Side-chain swaps in a nanobody against a Thermococcus translation factor

The target was a translation factor from Thermococcus sp., possibly a single domain of it: MGLLRRIFGGKRGGLEPGRPTGQIEVLEQCEGGKNHLRVRVLDGLVYPGYRVSKKGRMPIRRLMMKGREVDFAVEGDIVDVILDGELDAKAGDTLKVYIV

The starting nanobody, numbered sequentially, was: QVQLQESGGGLEQPGGSLRLSCATSGVTIRGRPIGWYRQAPGKQRELVATFLGRTIIEYADFVEGRFTISRDNAKNTVYLQMNGLRPEDTAVYYCHAIIRGSGSPRPTEYWGQGTQVTVSS

Predicted starting complex, target first:
Amino acid sequence: MGLLRRIFGGKRGGLEPGRPTGQIEVLEQCEGGKNHLRVRVLDGLVYPGYRVSKKGRMPIRRLMMKGREVDFAVEGDIVDVILDGELDAKAGDTLKVYIV
Amino acid sequence: QVQLQESGGGLEQPGGSLRLSCATSGVTIRGRPIGWYRQAPGKQRELVATFLGRTIIEYADFVEGRFTISRDNAKNTVYLQMNGLRPEDTAVYYCHAIIRGSGSPRPTEYWGQGTQVTVSS
């Protein structure tokens, strides 16, 4: 539980829940159970517990870089996004990330 | 070493304007979460305005269009243009950045020392 959630997640004077916090480009959907995307962050902030939007908003369980778990990803990062469920995506998809 | 230095605070009348600056060193600010928070005596530090990335910006609801965050990447400086100042805006204003070091799994938060803004009633 990090300060980022408190700073960026509150309803009072904080981030708007319905606005994206980030935008990602899918580089590949990895084979490990369709819950794993390798992405490039195009803009904004990606944080565990935030949600990737395609048909619904799928929670991010973990972020990994080069086999290490990381607490966030920002513009220019290439990161593995581990989701709480399956999401069918393909290389080249551009997806938005939301706090909720 | 990352350093954030605020300037531009001062005393203003209601309706007046101030421009705050946050000079940064030891970090490239493009694409990084960096922005402004404030703290009045006896209150919790609260978001005012922040970049979340290259183009995504968030403002607190109380800003109501009066403040504009901007940056000059060449100068590694983030600004807060404050217009329509009210007595309620009286606070210490802090620059804040979130940086993850190469190889580090956790972000490091950096805070400036703050600059006082006082709006007299």

All structures and binding effects here were predicted by computer, and none was measured.

The first mutant carried R54S and P107A. In the starting nanobody, Arg54 of CDR2 formed a salt bridge with target Glu75, and Pro107 of CDR3 rested on target Asp71 and Phe72. The mutant was expected to be a stronger binder and became the template, the design receiving subsequent swaps. Ser54 kept a backbone hydrogen bond to target Asp43 and bonded to Glu75 through both backbone and side chain, while Ala107 retained Phe72. Serine may have fitted this acidic patch more closely, though neither swap was tested alone.

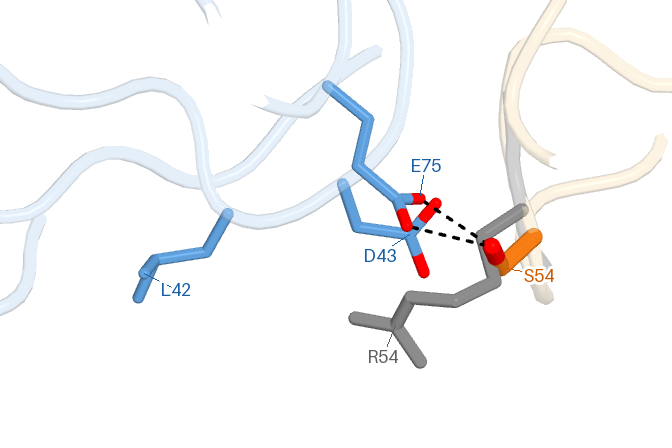
R54S beside target Asp43 and Glu75, with the old side chain gray, the new one orange and target residues blue. Only one of the repeated predictions is pictured each time, with dashes for its possible hydrogen bonds; the description keeps to bonds found in a majority of the models.

R32V and P105V replaced an arginine lying against target Val74 and a proline whose backbone bonded to that of target Asp71. Predicted binding was about unchanged, so the template stayed. Val32 found no lasting partner and Val105 met target Val70, so losses and gains perhaps cancelled.

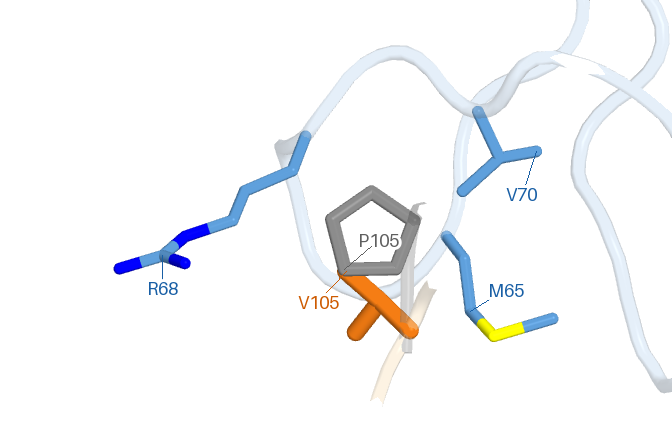
P105V near target Met65, Arg68 and Val70, with the old binder superimposed on the new pose.

Next came I56N and Y59K. Binder Ile56 covered target Thr21, Gly22 and Asp43, while Tyr59 grazed target Gly14 and Glu16. A far weaker binder was expected. Asn56 traded that packing for a hydrogen bond to the backbone of target Pro20, and binder Thr55 lost its backbone bond to Asp43. One polar contact probably could not replace the hydrophobic cover.

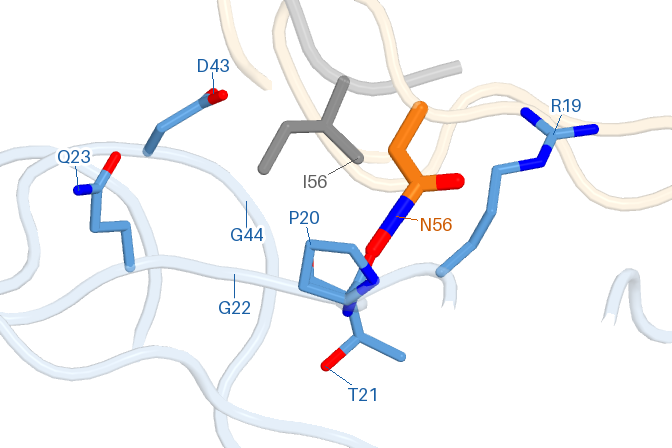
I56N beside target Pro20, Thr21, Gly22 and Asp43.

R32N and I98L altered the arginine on target Val74 and a CDR3 isoleucine nestled among target Leu4, Phe8 and Phe72. This mutant was expected to bind about as well as the template and was not kept. Leu98 held only Phe72, but a new salt bridge from binder Arg106 to target Asp71 may have compensated.

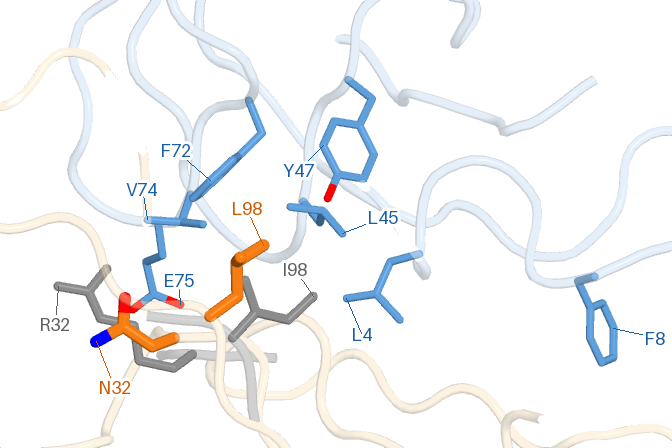
I98L and R32N with target Leu4, Phe8, Phe72 and Val74.

P33F and G103D changed a CDR1 proline resting on target Val74 and a CDR3 glycine skimming target Arg68. The result was expected to be a much weaker binder. It could not be placed reliably on the target, leaving no contacts to explain the drop.

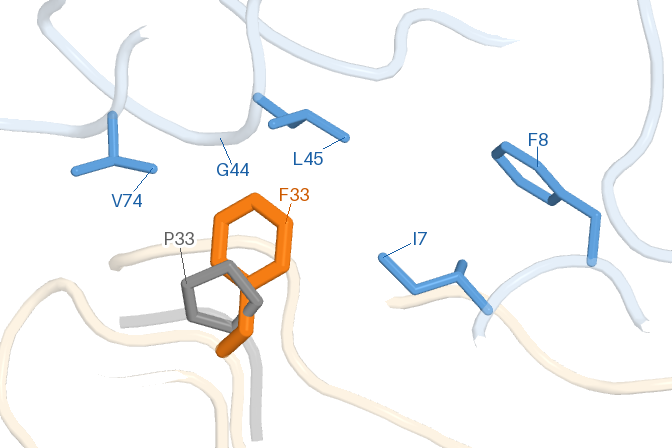
P33F near target Phe8, Leu45 and Val74.

L52S came with H96Q. Binder Leu52 sat among target Phe8, Thr21, Gly44 and Leu45, whereas His96 only brushed target Ile7. Predicted binding fell steeply, and no dependable complex emerged. Serine was plausibly too small and polar for that largely hydrophobic site.

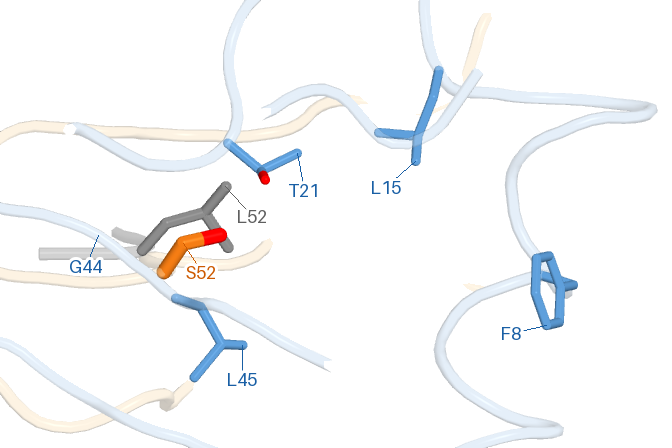
L52S among target Phe8, Thr21, Gly44 and Leu45.

E58G was then paired with I98L. Binder Glu58 touched target Leu15 and bonded to the Glu16 backbone, and Ile98 still met target Leu4, Phe8 and Phe72. Expected to be a stronger binder, this mutant became the template. Leu98 kept Leu4 and Phe72. Gly58 made little contact, but binder Tyr59 gained a backbone-to-backbone bond with Glu16, and framework Leu47 reached Leu15. Since I98L had brought no gain alongside R32N, the likelier cause was removal of an acidic side chain near Glu16, letting the backbones approach.

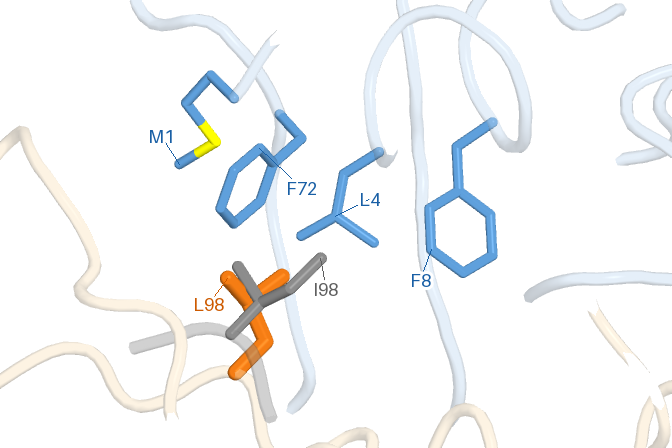
I98L with target Leu4, Phe8 and Phe72.

R32I, G103L and R106D changed three loop residues that had no persistent target contact in this template. The mutant was expected to be a stronger binder, and all three swaps were carried forward. The new residues made no lasting contact either, so the interface did not explain the gain.

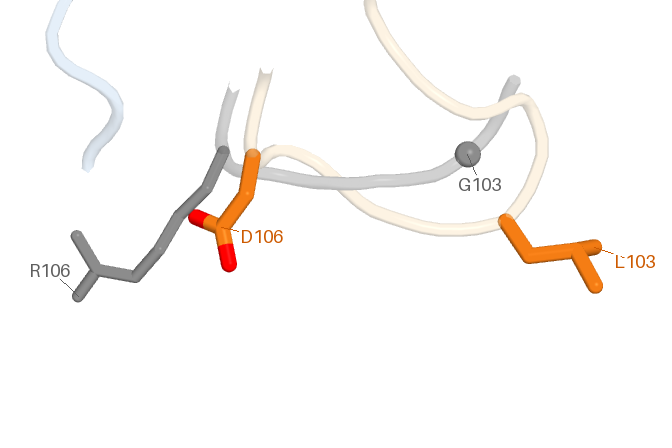
R106D and G103L, with no target residue near enough to draw.

L52I, S54A and G58E all fell in CDR2, where Leu52 filled the site by target Phe8, Ser54 bonded to target Asp43 and Glu75, and Gly58 grazed target Leu15. A much weaker binder was expected, with no trustworthy placement. Altered branching, the missing hydroxyl or the restored charge could each have contributed.

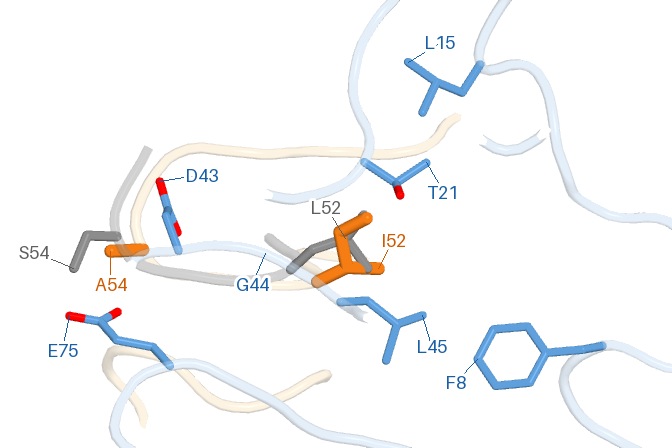
L52I and S54A near target Phe8, Asp43, Leu45 and Glu75.

Y59R and L98H replaced the tyrosine bonded to the backbone of target Glu16 and the leucine against target Leu4 and Phe72. This pair was expected to give a far weaker binder. Its position on the target was unresolved, but polar histidine probably suited those hydrophobic neighbours poorly.

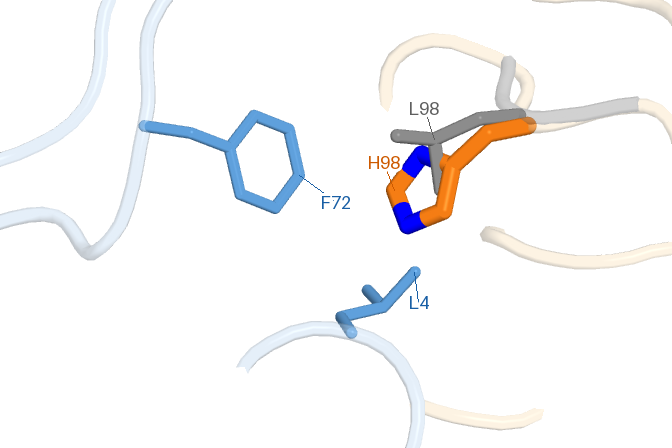
L98H by target Leu4 and Phe72, with the mutant overlaid on the template's pose.

G31R, P33F and I56Y enlarged three binder residues. Gly31 skimmed target Glu75, Pro33 met target Val74, and Ile56 covered target Thr21, Gly22, Asp43 and Gly44. The mutant was expected to be a weaker binder. Arg31 gained a salt bridge to target Asp77 and both rings touched more of the target, yet framework Gln44 and Arg45 let go of target Arg6, and binder Ser54 lost its backbone bond to Glu75. The added bulk may have disturbed how the nanobody sat.

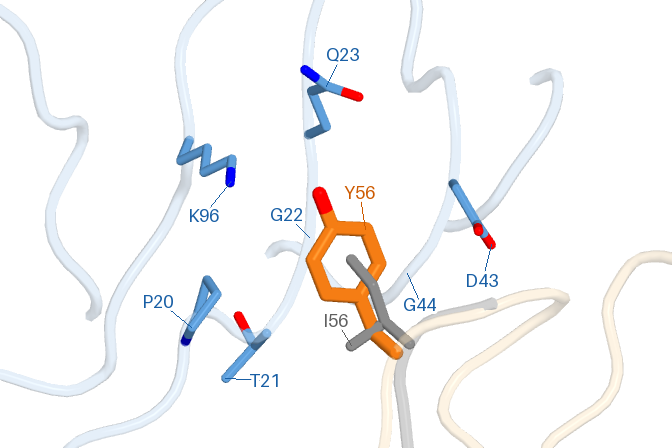
I56Y against target Pro20 to Gln23, Asp43 and Gly44.

S54N and L98R changed the serine bonded to target Asp43 and Glu75 and the leucine on target Leu4 and Phe72. Predicted binding was far weaker, and the geometry was uncertain. Burying arginine's charge in a hydrophobic patch was a likely cost.

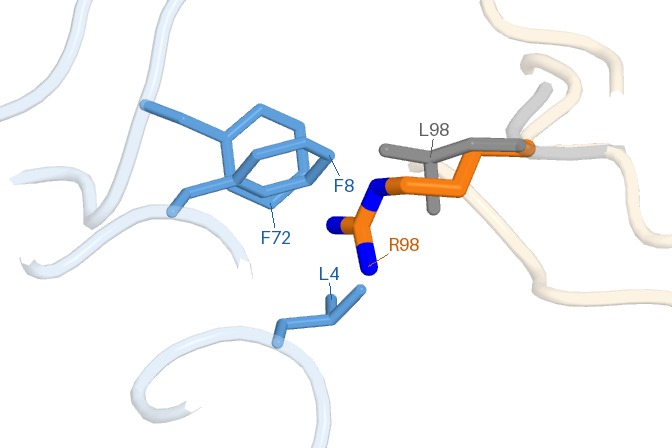
L98R near target Leu4, Phe8 and Phe72, overlaid on the template's pose.

L52K, T55D and I56M replaced two hydrophobic residues touching target Thr21 and Gly44, plus a threonine hydrogen-bonded to target Asp43. The expectation was a much weaker binder. No convincing complex formed, perhaps because Lys52 brought charge into a nonpolar site and Asp55 repelled target Asp43.

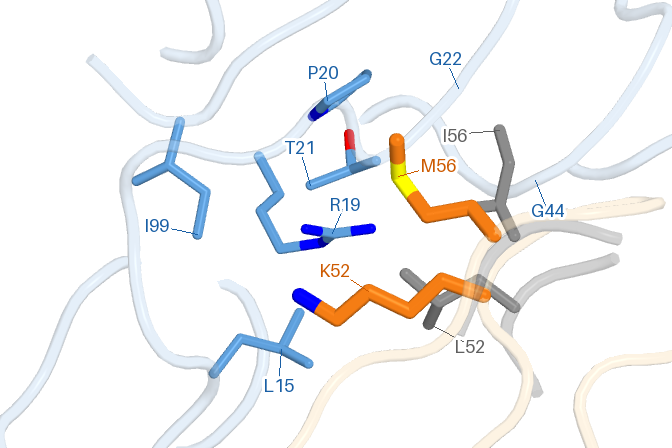
L52K and I56M near target Leu15, Thr21 and Gly44, overlaid on the template's pose.

I56Y and Y59K revisited the isoleucine over target Thr21 and Gly22 and the tyrosine paired with target Glu16. This mutant was expected to be a far weaker binder. The nanobody shifted, with Tyr56 moving to target Arg19, Lys59 lacking the Glu16 bond and Ser54 releasing target Glu75. The new contacts apparently did not repay those losses.

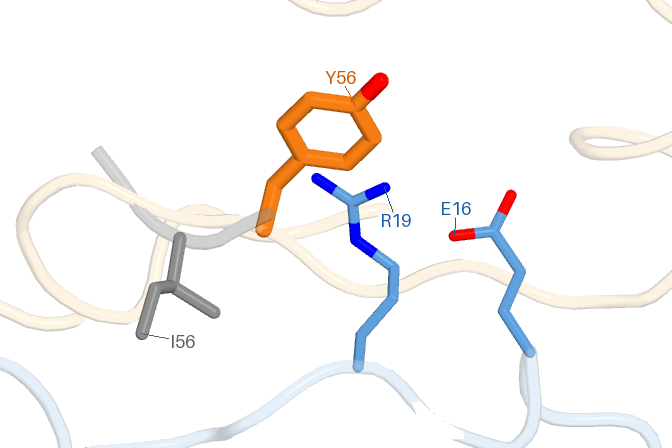
I56Y near target Glu16 and Arg19, with the old binder superimposed on the new pose.

In G53D with L98I, the original glycine lay just within reach of target Asp43, Gly44 and Glu75, and the leucine touched target Leu4 and Phe72. Computed binding dropped sharply, without a reliable structure. Isoleucine had served at 98 in earlier templates, so suspicion fell on placing Asp53 between two target acids.

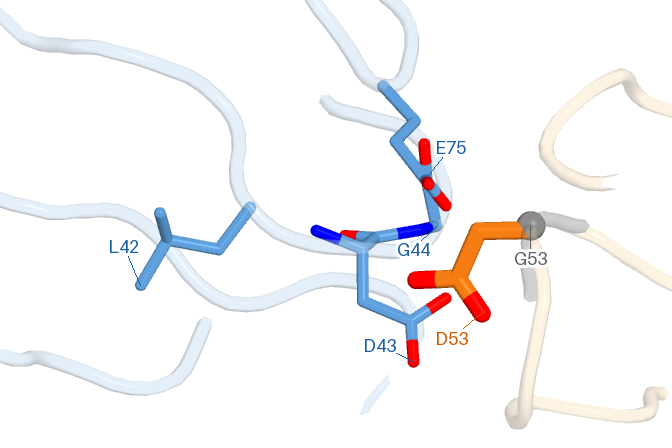
G53D beside target Asp43, Gly44 and Glu75, overlaid on the template's pose.

I56R, L98Y and P105D altered three nonpolar contacts: Ile56 around target Thr21, Leu98 on target Leu4 and Phe72, and Pro105 on target Met65, Arg68 and Val70. A far weaker binder was expected. No arrangement was dependable, possibly because charge or bulk upset several packing sites at once.

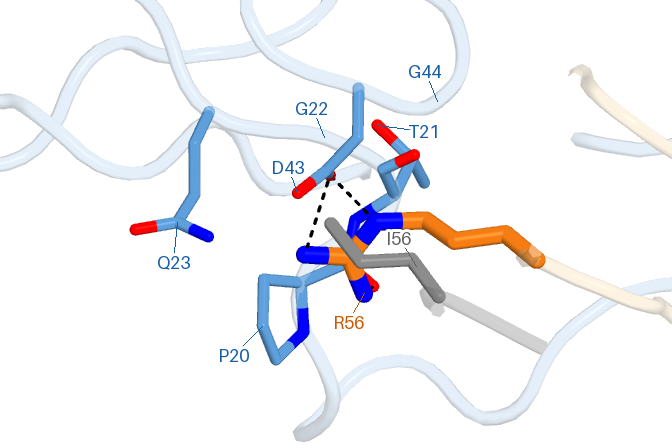
I56R near target Thr21, Gly22, Asp43 and Gly44.

S54R and E109N replaced the serine bonded to target Glu75 and a glutamate leaning on target Leu4. The mutant was expected to be a much weaker binder. Arg54 regained its salt bridge to Glu75, but Asn109 only grazed target Leu3, and the framework lost target Arg6. As in the first mutant, a salt bridge seemed no substitute for serine's close fit, though the companion swap clouded the comparison.

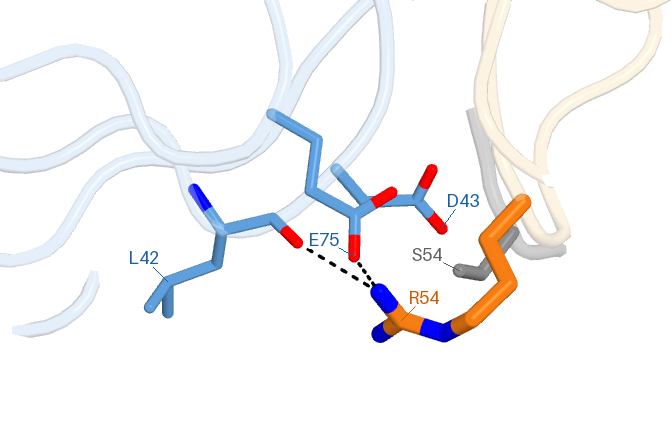
S54R beside target Leu42, Asp43 and Glu75.

S54N, R100L and P105M changed that same serine, an arginine bonded to target Asp77 and the Phe72 backbone, and the proline on target Met65, Arg68 and Val70. Far weaker binding was predicted. In a shifted complex, Asn54 lost target Glu75, Leu100 lay on target Phe72 and Val74, and Met105 kept only Val70. The lost polar bonds had probably helped orient the loops.

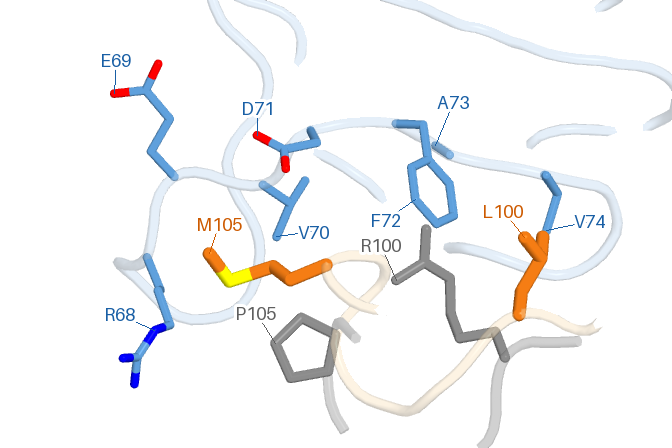
R100L and P105M near target Val70, Phe72 and Val74.

The best design carried R32I, R54S, E58G, I98L, G103L, R106D and P107A. Its interface was modelled with confidence, and it was expected to be a far stronger binder than the start.

Its sequence was: QVQLQESGGGLEQPGGSLRLSCATSGVTIRGIPIGWYRQAPGKQRELVATFLGSTIIGYADFVEGRFTISRDNAKNTVYLQMNGLRPEDTAVYYCHALIRGSLSPDATEYWGQGTQVTVSS

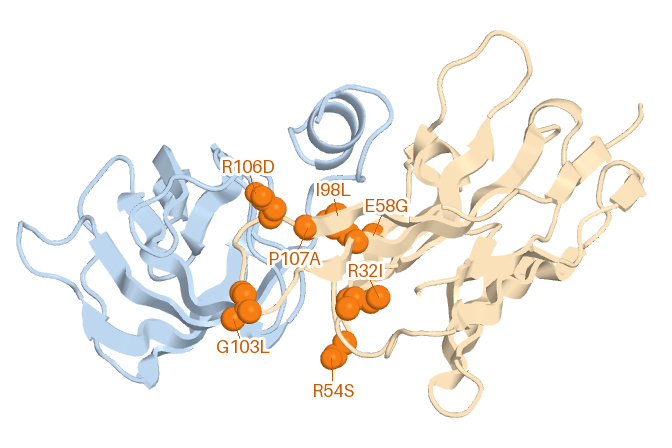
The final complex, with the target pale blue, the binder pale orange and side chains differing from the start as orange spheres.

Against this target, the predictions favored medium-sized aliphatic side chains at three binder positions: Leu52 by target Phe8 and Leu45, Ile56 over target Thr21 and Gly22, and Leu98 against target Leu4 and Phe72. Facing target Asp43 and Glu75, they favored the small hydrogen-bonding Ser54 and Thr55, with glycine at 53. Binder Gly58 accompanied backbone pairing between Tyr59 and target Glu16. Binder Arg100 on target Asp77, the prolines at 33 and 105, and framework contacts with the target helix around Arg6 supported this core.

The predictions disfavored mutants with polar or charged residues at 52, 56 or 98, aromatic rings at 33 or 56, acids at 53 or 55, or larger residues at 54. Because swaps always came in groups, these preferences remained inferences, and extra contacts did not improve predicted binding when the established anchors were lost.